The surface this binder covers is made of short stretches of helix and the loops between them, where aromatic and other nonpolar side chains lie among glutamates, arginines and glutamines. It belongs to a YesN/AraC family two-component response regulator from Moryella indoligenes, and the sequence used here may be just one domain of that protein. The binder is an 88-residue minibinder.

Target sequence: MYHMMKLDVIDYLLKPFHREDLEMSIQKARLKLHFLNREEEKQLLLSERELGVKNSLVREAVSYVREHYAEEISSVRMAEHLNISAAYFCRIFKKETGYTFSQYLVNYRIHIAAGMLANFDLRISEVAAQVGIVDSNYFSQLFKRIMGVTPTEYQNEKGHLF

Starting binder: MPRTRLTGPRVVRIRNARTGEERPINLHPYRDAIILMFPQAESGGAPDFAMVSSVEEARAFLERIRSSFPYDEESAERFLEVVREAFA

The two are predicted to dock like this:
Amino acid sequence: MYHMMKLDVIDYLLKPFHREDLEMSIQKARLKLHFLNREEEKQLLLSERELGVKNSLVREAVSYVREHYAEEISSVRMAEHLNISAAYFCRIFKKETGYTFSQYLVNYRIHIAAGMLANFDLRISEVAAQVGIVDSNYFSQLFKRIMGVTPTEYQNEKGHLF
Amino acid sequence: MPRTRLTGPRVVRIRNARTGEERPINLHPYRDAIILMFPQAESGGAPDFAMVSSVEEARAFLERIRSSFPYDEESAERFLEVVREAFA
């Protein structure tokens, strides 16, 4: 009697756990994807102080991007601005931020563009130009890669997809 | 036919009167208006956006950010002068 009751409890727990484990795994994957996208957005919008960047040259580069993202800038020009070699700049920038300079700049531009599209009814090609991405087809590809939806979809929902 | 006298994106720094911190207002010409973008003071906060078609609307934008960023009058007037010139 006691032995059979233990087996019944084990069978009961195993059966619900199988289905609940699958549902939990799916829900956990959804939450992870959601938090990953939001965390990446928060990191790119942080000030240089809030990023915890210790290297003063990298802090200056981040600050420069936040003011001048709409202009044409490159890692080579940034290194010239900082009076260091391009190789050294690229190494320290990636070490301190986790991004290449071009990746950082593109991600920042796309997030600013997303803010514009969420707030206003704008032409996609004009927004792209305003954030420094002159090729509107390339802009749409980058936007979808980073934001998960097209610029038009994002604008139509006023950013509510997140 | 020009919509504003801004030829491209521009930045004007405004200064916190209490802390001395300077922060950019980005100005993006858009047709007959200017899109203003102001980064939030707090970590991870969404930027403030406004589309303005006059100095009066730009002044209203400044009033909106005043509670979170108490800017000094001199830097606010520099910003408004840039907007005024853009709509001249």

All the structures and outcomes here come from computer predictions of the complex and its interface, and none has been measured.

At the start, the binder's second strand runs past the target's Glu67, Tyr69 and Gln130, while its third and fourth strands meet Ile112, Met116, Phe120 and Leu122. Each variant is built on the running best and compared with it, beginning with this design.

Changing phenylalanine 49 to histidine, on the binder's fourth strand, is predicted to be very harmful. The phenyl ring lies against the target's Gly115, Met116, Asn119 and Phe120, and with histidine the binder has no reliable placement. Glycine leaves room for a flat ring to approach a helix closely, and the smaller, more polar histidine is probably a poor match for these largely nonpolar surroundings.

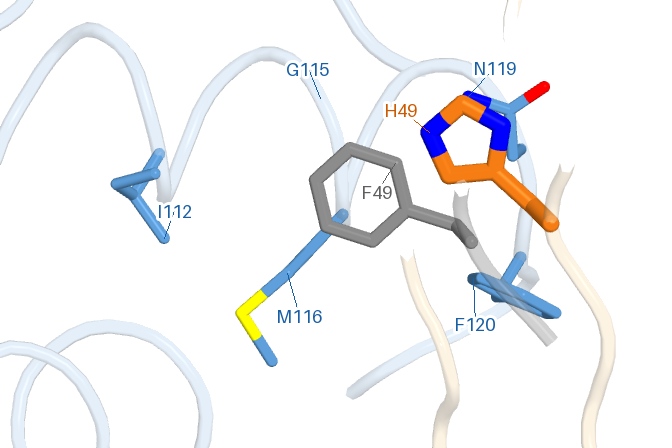
Phenylalanine 49 to histidine beside the target's Gly115, Met116, Asn119 and Phe120, with the old side chain in gray, the new one in orange and target residues in blue. Throughout, dashed lines are the polar contacts of just the one model drawn; a bond that most other predictions lack is treated as absent in the text.

The edit of arginine 31 to tyrosine, in the loop after the second strand, is also predicted to be very harmful. The arginine forms a salt bridge with the target's Glu126, despite sitting near the similarly charged Arg123. With tyrosine, the prediction settles on no convincing complex, which suggests that the attraction is worth more than the repulsion costs.

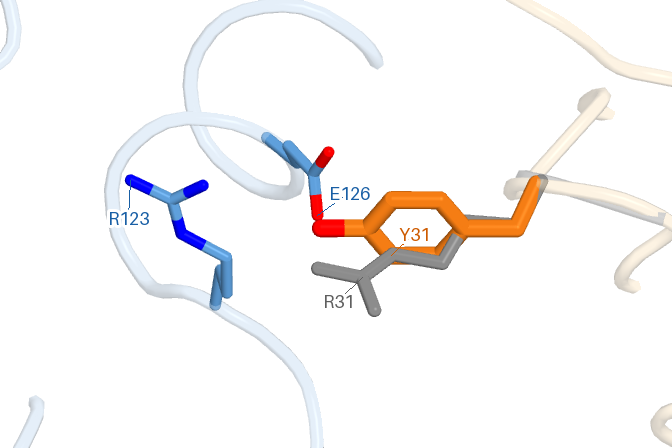
Arginine 31 to tyrosine, overlaid on the earlier pose, near the target's Arg123 and Glu126.

Next door, on the second strand, tyrosine 30 to isoleucine is predicted to be helpful. The tyrosine rests on the target's Leu122 and Glu126, with hydrogen bonds to Glu126 and the backbone of Arg123. Isoleucine gives up those bonds and sits against Leu122 and Gln130, while the binder shifts and its Phe49 leaves the target's Asn119. A compact, branched side chain suits a strand and may fit more comfortably here. This variant becomes the running best.

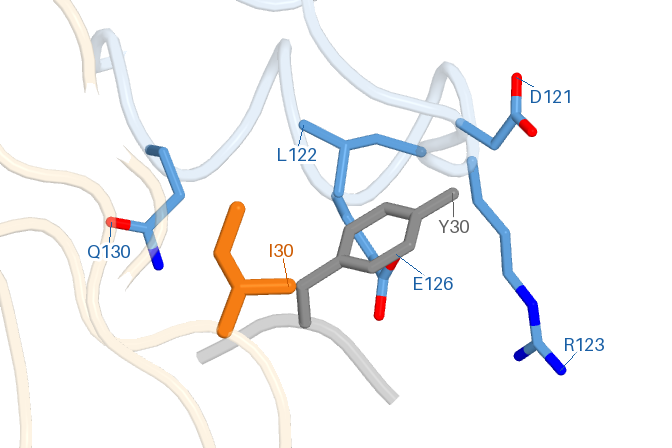
Tyrosine 30 to isoleucine among the target's Leu122, Arg123, Glu126 and Gln130.

On the first strand, valine 11 to isoleucine is predicted to be severely harmful. The valine touches the target's Glu67 in the running best, and one extra carbon leaves the binder's position uncertain. Space may be tight, though the contacts offer little explanation for so large an effect.

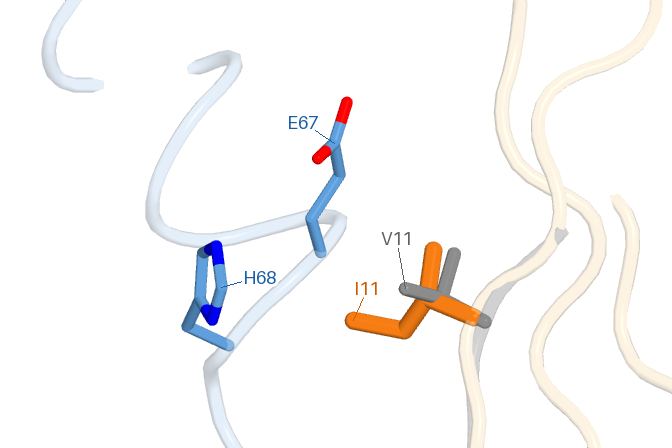
Valine 11 to isoleucine, overlaid on the earlier pose, beside the target's Glu67 and His68.

A variant with asparagine 26 to histidine, on the second strand, is predicted to be helpful. By now the asparagine hydrogen bonds to the backbone of the target's Arg66 and leans on Tyr69. Histidine does both and also lies against Glu67, so its ring plausibly adds contact surface while doing the same polar job. Elsewhere, the backbone of the binder's Glu42 bonds to the target's Glu50, and the binder's Pro47 meets the target's Leu45. His26 joins Ile30 in the running best.

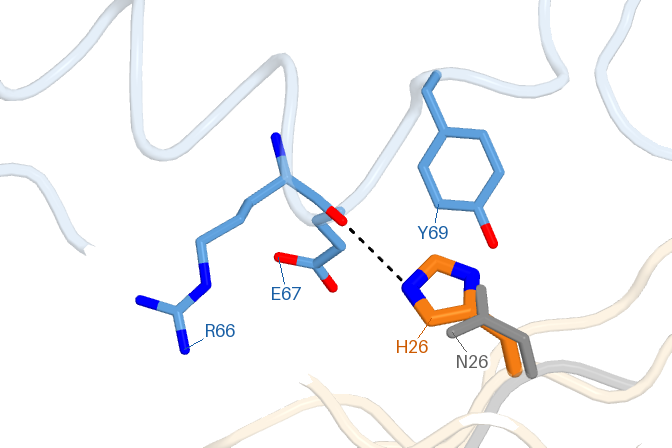
Asparagine 26 to histidine next to the target's Arg66, Glu67 and Tyr69.

Earlier on that strand, the edit of proline 24 to leucine is predicted to be very harmful. The proline sits against the target's Glu67, and the leucine variant cannot be placed with confidence. Proline restricts the backbone, so replacing it may loosen this edge of the interface.

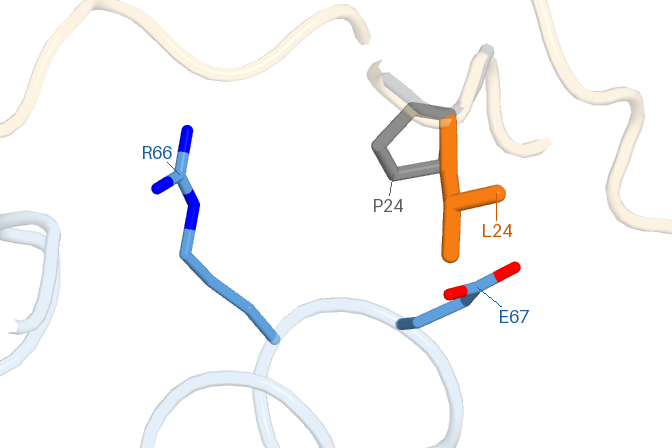
Proline 24 to leucine, overlaid on the earlier pose, near the target's Arg66 and Glu67.

Combining proline 24 to leucine with methionine 37 to glutamine, on the third strand, is predicted to be helpful. Leu24 takes over the proline's contact with the target's Glu67. Gln37 touches the target's Tyr69 and Ile112 as methionine does, and its amide adds a hydrogen bond to Tyr69.

The binder moves, bringing its His26 into a hydrogen bond with the backbone of the target's Glu67, and its Pro39 and Pro47 against the target's Glu48 and Leu46. The binder's Arg23 draws away from the like charge of the target's Arg66, while its Arg13 and His28 lose packing against the target's Glu67 and Tyr69, respectively. Glutamine evidently rescues the leucine variant, but it is not tested alone, so leucine's share in the gain is unknown. Both edits enter the running best.

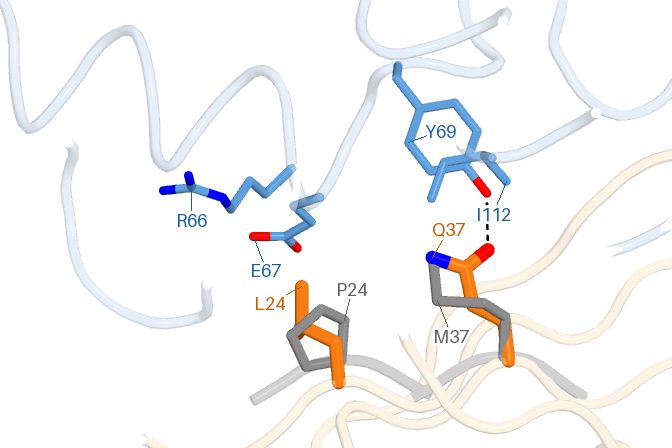
Proline 24 to leucine and methionine 37 to glutamine, with the target's Arg66, Glu67, Tyr69 and Ile112.

Proline 29 to tyrosine, on the second strand, is predicted to be highly harmful. The proline's backbone hydrogen bonds to the target's Gln130, and with tyrosine no dependable complex emerges. Any residue has the backbone oxygen for such a bond, so proline's contribution may be to hold it in position.

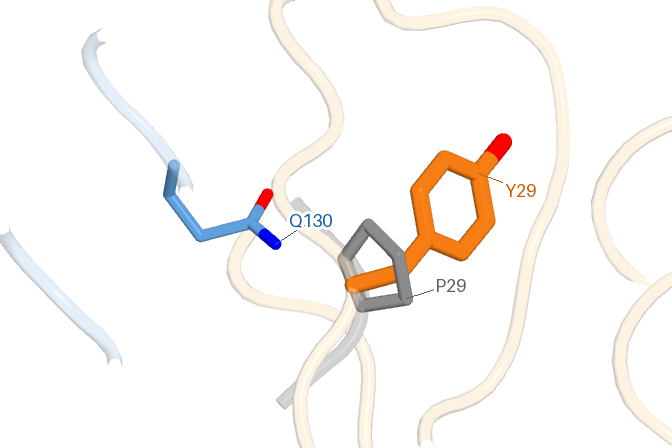
Proline 29 to tyrosine, overlaid on the earlier pose, beside the target's Gln130.

In a loop near the start of the binder chain, threonine 4 to asparagine is predicted to be very harmful. Neither residue makes lasting contact with the target, yet the binder adopts a different pose. The contacts do not explain this.

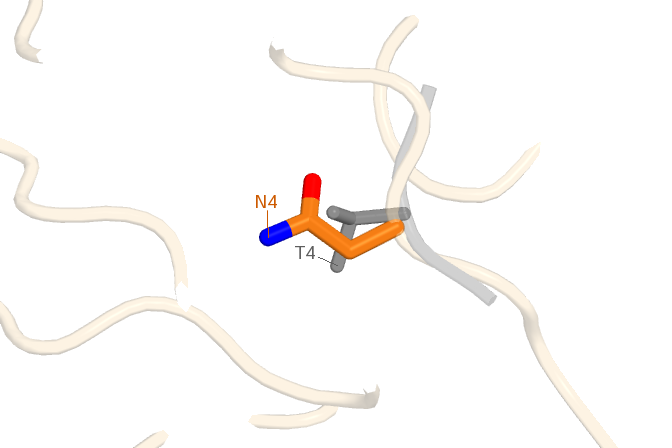
Threonine 4 to asparagine, with the old binder overlaid on the new pose and no target residue close enough to draw.

Two loop edits together, arginine 31 to alanine and proline 47 to histidine, are predicted to be strongly harmful. Alanine loses the salt bridge and only grazes the target's Glu126. Histidine keeps the proline's contact with the target's Ile112 but drops Leu46. As the binder shifts, its His28 loses a hydrogen bond to the target's Gln130, and its Ile30 comes off Leu122 and Gln130. Either edit, or both, could be responsible.

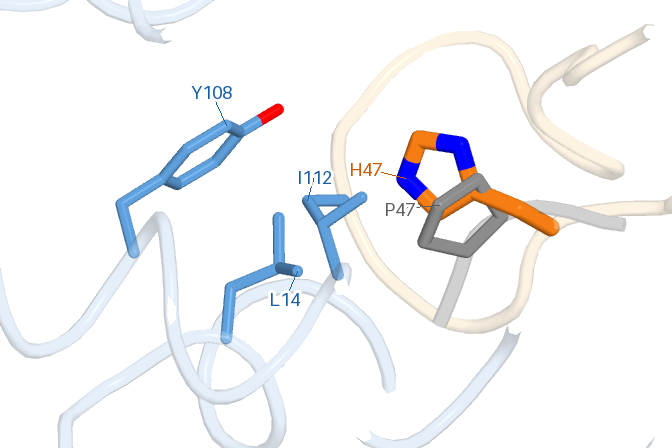
Proline 47 to histidine, with the old binder overlaid on the new pose, near the target's Leu14, Tyr108 and Ile112.

On its own, arginine 31 to isoleucine is predicted to be very harmful. The arginine both lies along the target's Glu126 and pairs with its charge, while the isoleucine variant finds no settled position. Nonpolar bulk is apparently no substitute for a long side chain with a positive tip.

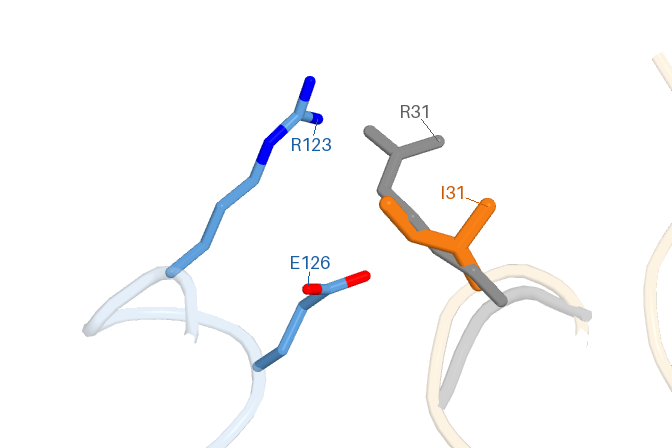
Arginine 31 to isoleucine, overlaid on the earlier pose, near the target's Arg123 and Glu126.

Back on the second strand, histidine 28 to leucine is predicted to be severely harmful. The histidine hydrogen bonds to the target's Tyr69 and Gln130 and rests against Met116 and Gln130. Leucine might suit the methionine, but its side chain cannot link the polar groups, which probably explains why the predicted complex becomes unreliable.

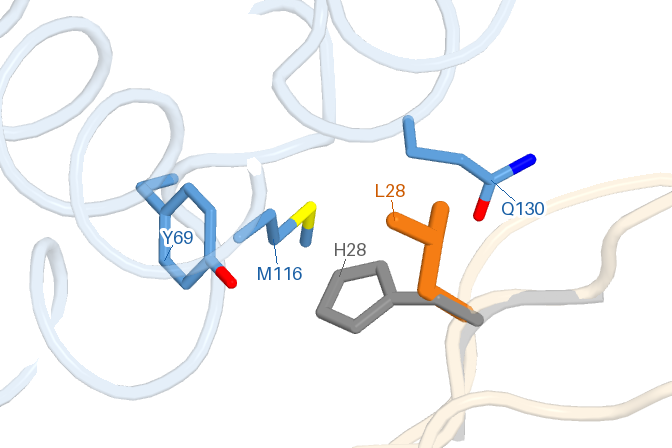
Histidine 28 to leucine, overlaid on the earlier pose, among the target's Tyr69, Met116 and Gln130.

A variant pairing arginine 31 to asparagine with methionine 51 to isoleucine is predicted to be very harmful. The short, neutral asparagine cannot form the salt bridge to the target's Glu126, and the fourth strand loses the flexible methionine that touches the target's Phe120. The binder's placement becomes doubtful. Losing arginine could be enough to account for this, so the variant says little about Ile51.

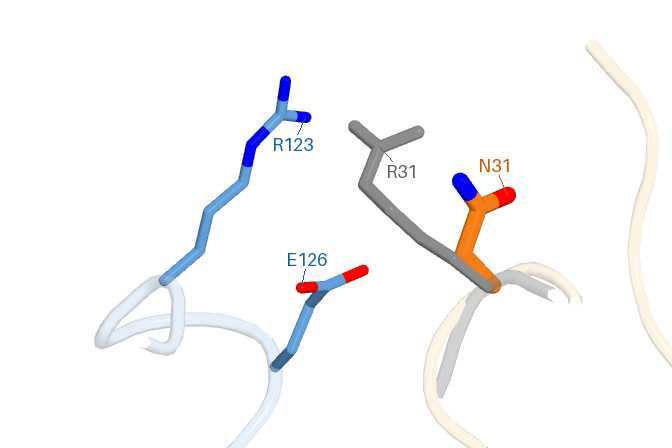
Arginine 31 to asparagine, overlaid on the earlier pose, near the target's Arg123 and Glu126.

In the loop before the fourth strand, proline 47 to alanine is predicted to be strongly harmful. The proline touches the target's Leu46 and Ile112, whereas alanine holds no lasting contact and is likely too small. The shifted binder gains contacts from its Val11, Leu24 and His26 to the target's Glu67, Arg66 and Tyr69, respectively. However, His26 loses its bonds to the target backbone, and the binder's Arg31 no longer lies along the target's Glu126.

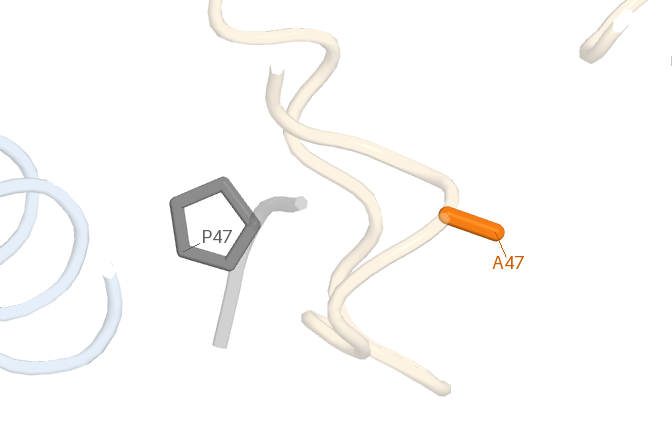
Proline 47 to alanine, with the old binder overlaid on the new pose and no target residue close enough to draw.

Alanine 41 to proline, in the same loop, is predicted to be very harmful. Neither side chain stays in touch with the target, but the binder moves, and its Gln37, Pro39 and Pro47 lose their packing against the target's Tyr69, Glu48 and Leu46, respectively. Proline may force the loop into a shape that displaces its neighbors.

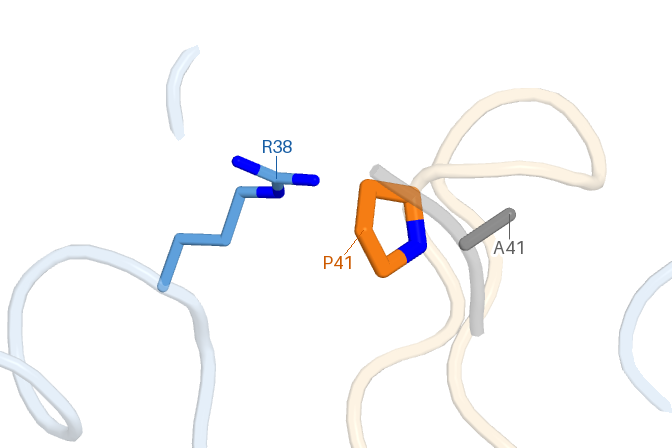
Alanine 41 to proline, with the old binder overlaid on the new pose, near the target's Arg38.

One position along, glutamate 42 to isoleucine is likewise predicted to be very harmful. The glutamate only brushes the target's Arg49, and isoleucine makes no persistent contact. The binder shifts and loses the same packing as with Pro41, so loop shape may again be involved, perhaps along with a weak attraction to the arginine.

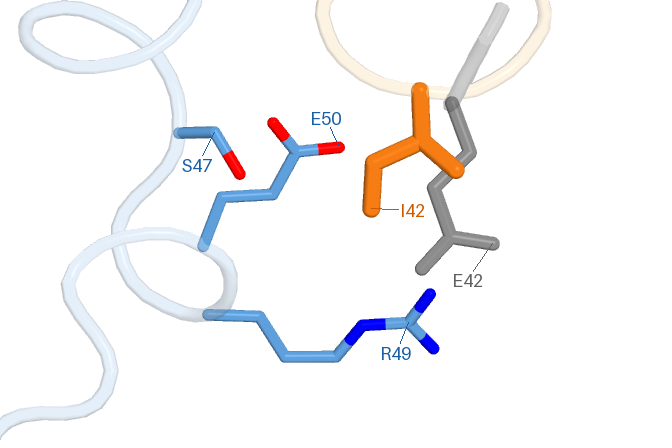
Glutamate 42 to isoleucine, with the old binder overlaid on the new pose, near the target's Ser47, Arg49 and Glu50.

The edit of proline 47 to tyrosine is predicted to be harmless, leaving the design about level. Tyrosine keeps the contact with the target's Ile112 and trades Leu46 for a hydrogen bond to Tyr108, while the binder's Pro39 leaves the target's Glu48. The gain and losses seem to cancel, and the running best keeps its proline.

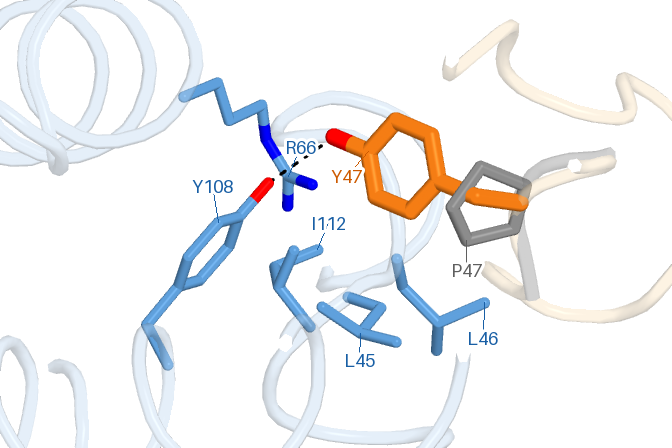
Proline 47 to tyrosine among the target's Leu45, Leu46, Arg66, Tyr108 and Ile112.

On the third strand, glutamine 37 to leucine is predicted to be highly harmful. Leucine still reaches the target's Ile112 but neither touches nor bonds to Tyr69. The binder's His28 regains packing on that tyrosine, but its Pro9 leaves the target's Gln130, its His26 loses the bond to the Glu67 backbone, and its Arg31 stops lying along Glu126. With Leu24 present, both methionine and leucine fare poorly at position 37, which points to the value of glutamine's amide.

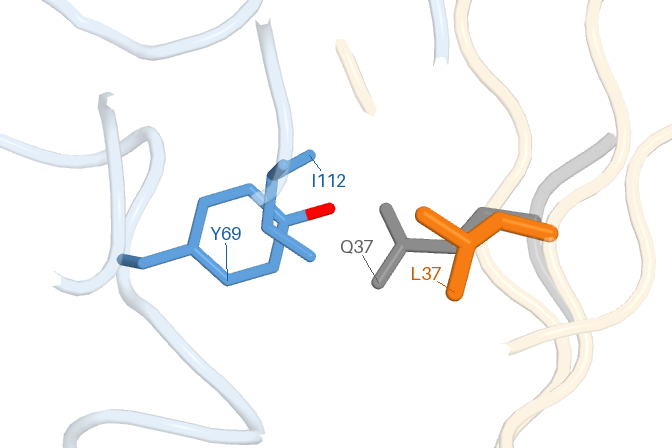
Glutamine 37 to leucine beside the target's Tyr69 and Ile112.

The best design overall carries tyrosine 30 to isoleucine, asparagine 26 to histidine, proline 24 to leucine and methionine 37 to glutamine. It is predicted to be far better than the start, with a confidently modelled interface.

Final binder: MPRTRLTGPRVVRIRNARTGEERLIHLHPIRDAIILQFPQAESGGAPDFAMVSSVEEARAFLERIRSSFPYDEESAERFLEVVREAFA

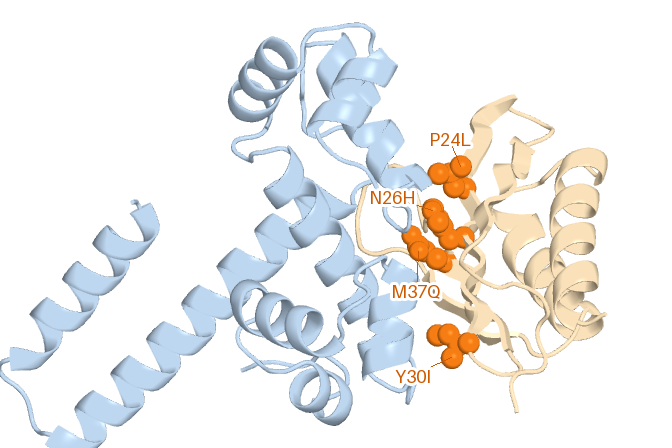
The final complex, with the target in pale blue, the binder in pale orange and side chains that differ from the start as orange spheres.

For this target, the predictions favor side chains that can both pack and hydrogen bond around its Tyr69: the binder's His26, His28 and Gln37. They favor a nonpolar ring at binder position 49 over the target's Gly115 and Met116, a compact hydrophobic residue at 30 against Leu122, and arginine at 31 facing Glu126. The binder's Ile35 and Met51 cover the target's Phe120, though neither is tested alone. Binder position 47 accepts proline or tyrosine against the target's Ile112, and Pro29 is best kept beside the target's Gln130.

The predictions disfavor removing the binder's charge at 31, putting leucine at 28 or 37, making 49 more polar, shrinking 47 or enlarging Val11. Leu24 is supported only alongside Gln37. Binder positions 4, 41 and 42 also call for care, since edits there disturb the modelled complex despite little or no direct contact.